Engineer: What is the target, and where does the binder sit?

Analyst: It is a sterol carrier family protein from Propioniciclava, or possibly one domain of it. The site spans a helix, the following loop and a neighboring strand. The structures are models, so every effect on binding is a prediction, not a measurement.

Engineer: The target sequence is: MTDERAQQAAAVRTSLARLAALHPGRLVEVRVPPWGAVQIGRPGVASVHRRGTPPNVVECDALTWLALAAGSLTWADAVAQHRVSASGNHAQLGDVLPLA

The starting minibinder, our first parent, is: SEEEERFEAFKDILGEAGEEEIEEYGFDVKDVYRAFVELLREQGMSYKEIDKLLRRAKEDEDYLDAAESVEQMALYALADEREEQ

What do the binder edits L39M and V70I do? Leu39 lies against target Arg13 and Thr14, and Val70 against target Ala17.

Analyst: The design ranks higher and becomes the parent. Met39 keeps the same partners, while Ile70 also reaches target Ala20 and Ala21. Covering these small nonpolar residues plausibly helps, though the edits are not separated.

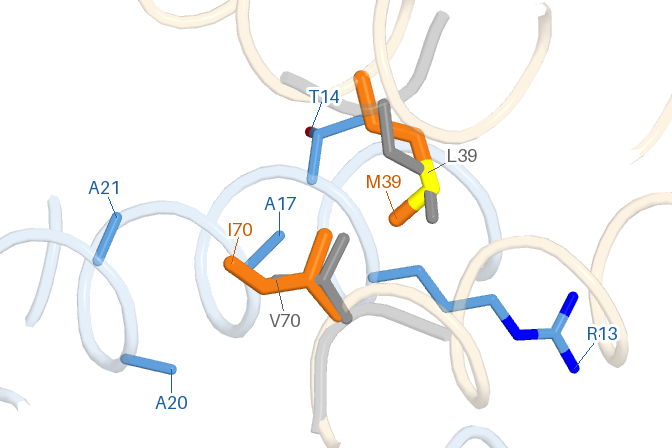
L39M and V70I near target Arg13, Thr14, Ala17, Ala20 and Ala21, with old side chains gray, new ones orange and target residues blue. Here and below, any dashes link polar atoms that lie close in one sampled model; only those that persist from model to model count as bonds in the text.

Engineer: What about S69L with I70L? Ser69 touches target Val38 and hydrogen-bonds to the target's Gln39 backbone; Ile70 covers the alanines.

Analyst: Predicted binding is far weaker, with no reliable pose. Leu69's side chain cannot make that hydrogen bond, and Leu70 branches differently, so either could be responsible.

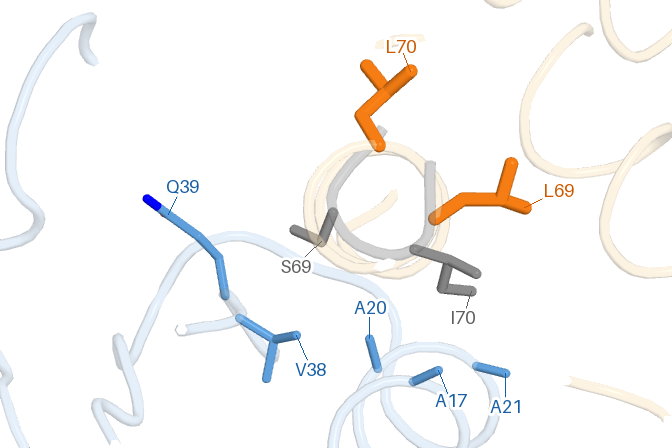
S69L and I70L, overlaid on the parent's pose, near target Ala17, Ala20, Ala21, Val38 and Gln39.

Engineer: And E61S with I70M? Glu61 touches target His49, and Ile70 the same alanines.

Analyst: This ranks far lower, and its placement is uncertain. Flexible methionine may fit that shallow patch less well than a β-branched residue, but losing Glu61 could also matter.

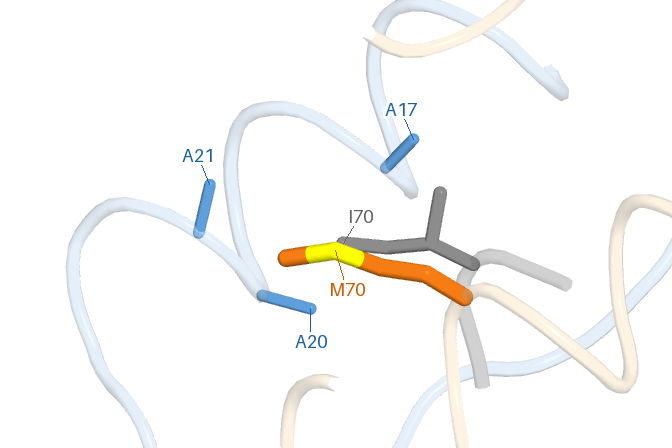
I70M near target Ala17, Ala20 and Ala21.

Engineer: Consider D65Y, M73Y and E84Y. Asp65 meets target Arg26, Met73 meets target Arg13, Gly36 and Val38, and Glu84 has no steady partner.

Analyst: The design greatly underperforms in silico, without settling into a pose. Tyr73 may be too bulky between the target's helix and strand, and Tyr65 removes a negative charge beside an arginine.

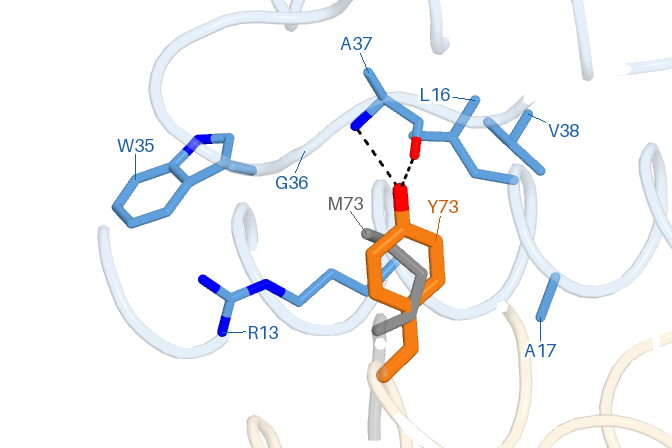
M73Y near target Arg13, Leu16, Gly36 and Val38.

Engineer: How do Q43E and E84R fare? Gln43 touches target Thr14 and Arg18, hydrogen-bonding to the former and, through its backbone, to the latter. Glu84 lacks a stable contact.

Analyst: Predicted affinity decreases sharply. Glu43 loses the backbone bond but keeps the Thr14 bond and adds target Ser15, while Arg84 touches target Met1 and Ala6. These contacts don't explain so large a drop.

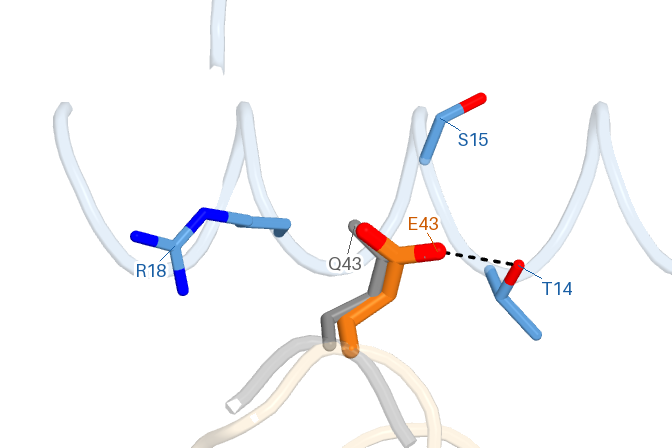
Q43E near target Thr14, Ser15 and Arg18.

Engineer: What about V29I and Q43M? Val29 has no regular target contact, and Gln43 makes those hydrogen bonds.

Analyst: The design ranks lower. Ile29 still has no steady partner. Met43 rests on target Ala17 and Arg18 without either bond, and neighboring contacts shift, suggesting that glutamine helps position this binder helix.

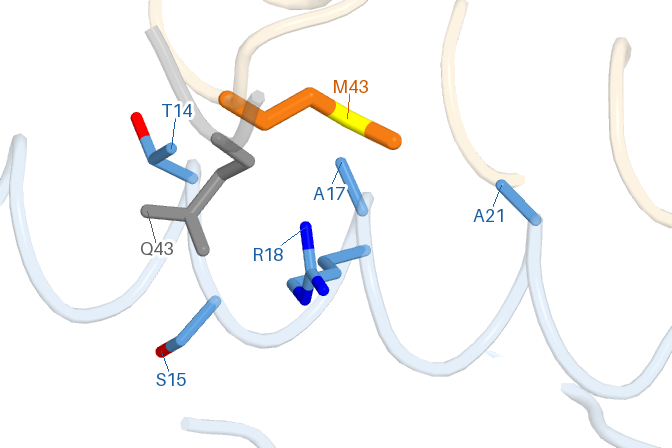
Q43M near target Thr14, Ala17 and Arg18.

Engineer: Take M39V with D62S. Met39 touches target Arg13 and Thr14. Asp62 lies on target Pro24 and Gly25, bonds backbone to backbone with Gly25, and hydrogen-bonds to target Ser47.

Analyst: The pair is predicted to destabilize the complex greatly, and no dependable pose emerges. Both side chains get shorter and may fail to reach their partners.

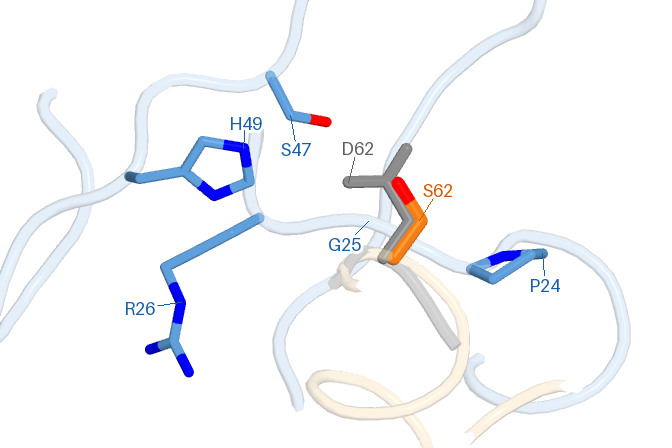
D62S near target Pro24, Gly25 and Ser47.

Engineer: And M39R, Q43K and I70M? The old residues line the target helix from Arg13 to Ala21.

Analyst: Predicted binding is much weaker, with the pose unresolved. New positive charges near target Arg13 and Arg18 could be repelled, although Met70 may also contribute.

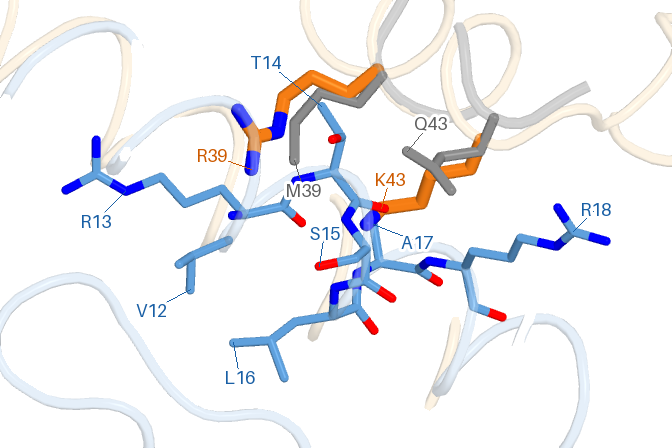
Q43K and M39R, overlaid on the parent's pose, near target Arg13, Thr14 and Arg18.

Engineer: What happens with Q43R and A66L? Gln43 bonds to target Thr14 and Arg18, and Ala66 sits against target Pro24.

Analyst: The design ranks far lower and cannot be placed reliably. Arg43 may repel target Arg18, and Leu66 may crowd the proline.

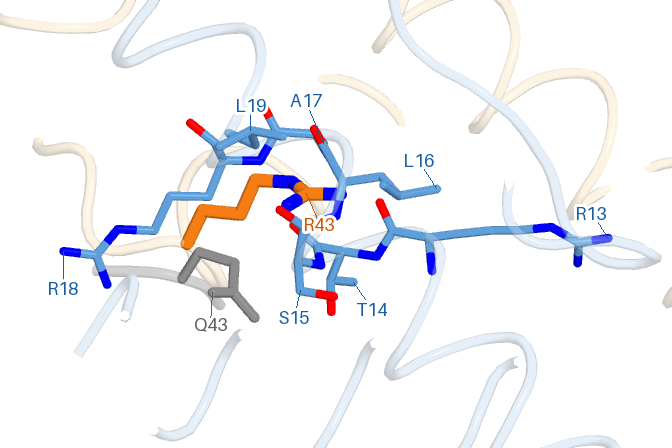
Q43R, overlaid on the parent's pose, near target Thr14 and Arg18.

Engineer: How about D62E, A66D and D80H? Asp62 and Ala66 meet the target's Pro24 loop, and Asp80 forms a salt bridge with target Arg13.

Analyst: Predicted affinity decreases greatly, and the pose is uncertain. Each edit is suspect: Glu62 lengthens a hydrogen-bonding side chain, Asp66 puts charge against proline, and His80 gives up the bridging acid.

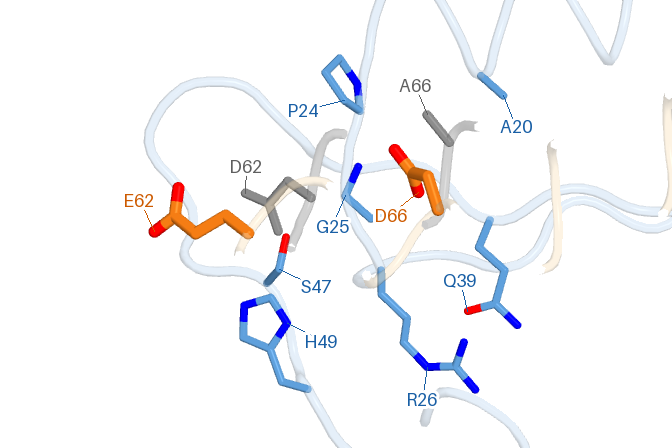
D62E and A66D, overlaid on the parent's pose, near target Pro24, Gly25 and Ser47.

Engineer: And L40R with Y63W? Leu40 touches target Ala17, and Tyr63 touches target Pro24.

Analyst: This underperforms badly in silico, with no trustworthy pose. Arg40 brings charge to a nonpolar spot near target Arg18, and tryptophan may be too large at 63.

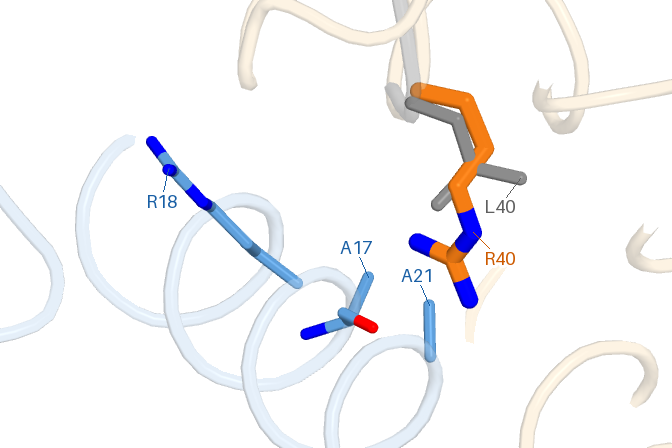
L40R, overlaid on the parent's pose, near target Ala17, Arg18 and Ala21.

Engineer: What about M39L and M45F? Met39 contacts target Arg13 and Thr14, while Met45, in a binder loop, touches target Ala21.

Analyst: These are predicted to stabilize the complex, and both carry into the new parent. Leu39 keeps the same partners, Phe45 spreads across target Arg18, Ala21 and Leu22, and binder Asp65 gains a salt bridge with target Arg26. The ring's broader coverage is the likeliest reason.

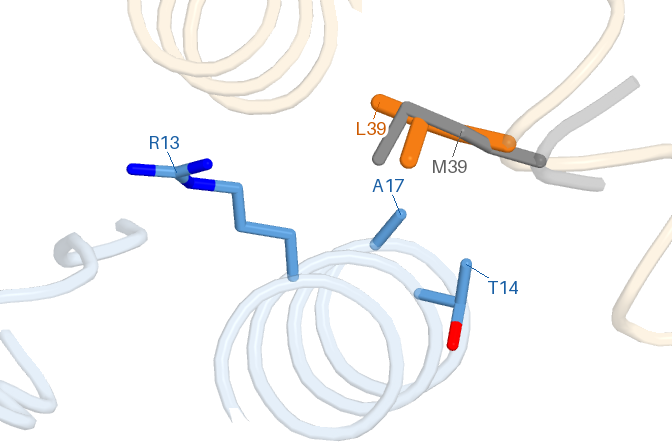
M39L near target Arg13, Thr14 and Ala17.

Engineer: Consider D62S with Y63F. Both old residues touch target Pro24, and Asp62 also bonds to target Gly25 and Ser47.

Analyst: Predicted binding is far weaker. Both new residues still touch Pro24, and the backbone bond survives, but Ser62 loses the Ser47 bond and its packing against Gly25. That may weaken the hold on the loop, though tyrosine's lost hydroxyl could matter too.

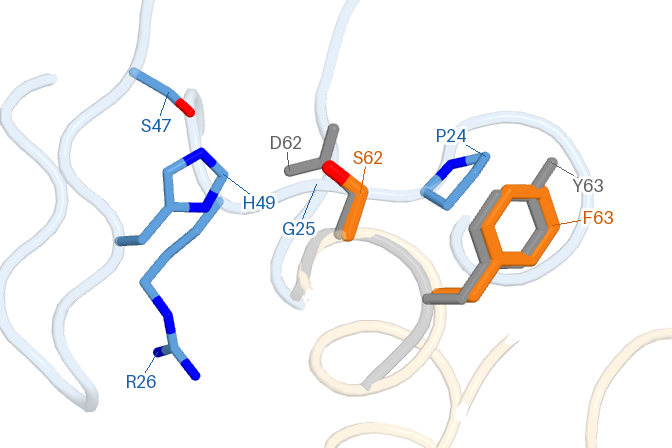
D62S and Y63F near target Pro24, Gly25 and Ser47.

Engineer: How do S69N, M73L and Y76F fare? Ser69 touches target Val38 and bonds to the target's Gln39 backbone. Met73 contacts target Arg13, Leu16 and Gly36 through Val38, and Tyr76 touches target Gly36.

Analyst: The design outperforms the parent in silico and replaces it. Asn69 keeps the bond and also packs against Gln39, Leu73 nestles against target Leu16, Ala17 and Val38, and Phe76 adds target Arg13. A snugger fit between helix and strand is plausible, but no single edit can be credited.

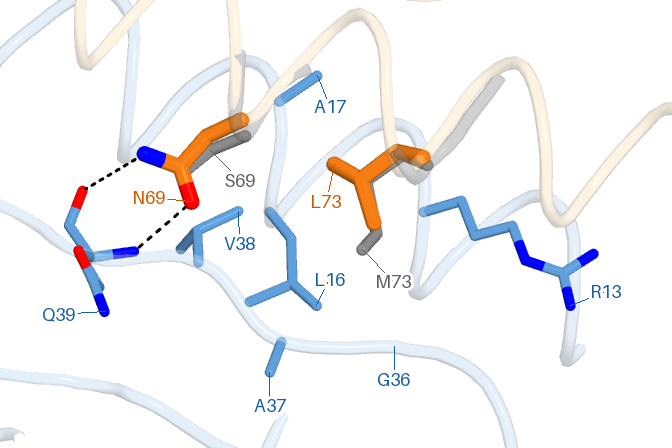
M73L and S69N near target Leu16, Ala17, Val38 and Gln39.

Engineer: And A66Y with A77G? Ala66 rests on target Pro24, and Ala77 only grazes target Arg13.

Analyst: Predicted affinity decreases. Tyr66 points toward target Ala20 and Ala21 instead, Gly77 still only brushes Arg13, and binder Leu39 and Leu40 lose their contacts despite gains elsewhere. The ring may shift the binder, and glycine may loosen its helix.

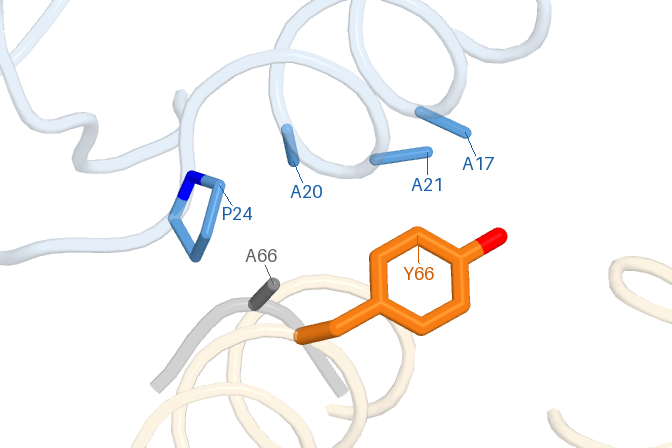
A66Y near target Ala20, Ala21 and Pro24.

Engineer: What about Q43E and F45M? Gln43 bonds to target Thr14 and Arg18, and Phe45 covers target Arg18, Ala21 and Leu22.

Analyst: The design ranks far lower. Glu43 keeps both bonds and adds target Ser15, while Met45 touches only Ala21. Lost coverage probably contributes. Both Glu43 designs fare poorly, so partly burying its charge may also be costly.

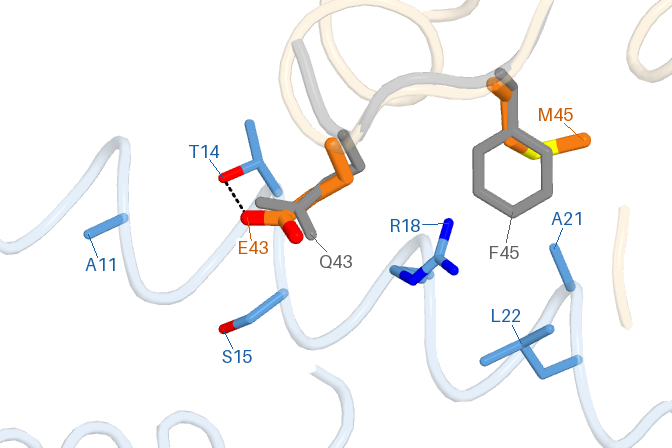
Q43E and F45M near target Thr14, Arg18, Ala21 and Leu22.

Engineer: Which design is best overall?

Analyst: The one carrying M45F, S69N, V70I, M73L and Y76F. It ranks far higher than the start, with a confidently modeled interface.

Its sequence is: SEEEERFEAFKDILGEAGEEEIEEYGFDVKDVYRAFVELLREQGFSYKEIDKLLRRAKEDEDYLDAAENIEQLALFALADEREEQ

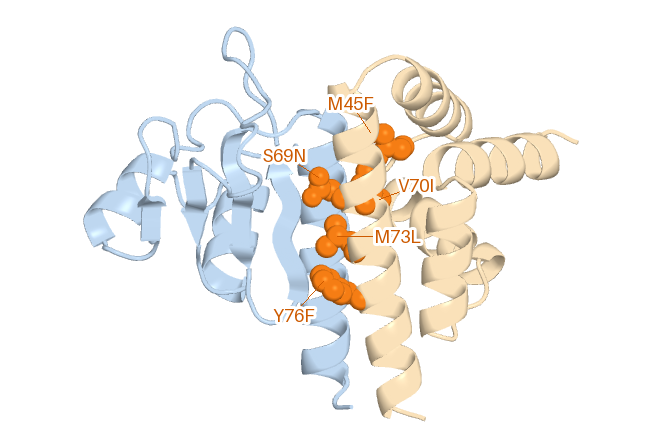
The final complex, with the target pale blue, the binder pale orange and side chains that differ from the start as orange spheres.

Engineer: What does this target want from a binder?

Analyst: The predictions favor nonpolar cover along the target helix from binder Leu39, Leu40, aromatic Phe45 and β-branched Ile70, with Leu73 and Phe76 spanning helix and strand. Binder Gln43 and Asn69 supply neutral hydrogen-bonding groups. Binder Asp62, Tyr63 and small Ala66 meet the target's Pro24 loop, while binder Asp65 and Asp80 pair with target Arg26 and Arg13.

They disfavor positive charge at binder positions 39, 40 and 43, replacing Gln43 or Asp62, enlarging Ala66, leucine or methionine at 70, and tyrosine at 73. Because the edits come in groups, each preference remains an inference.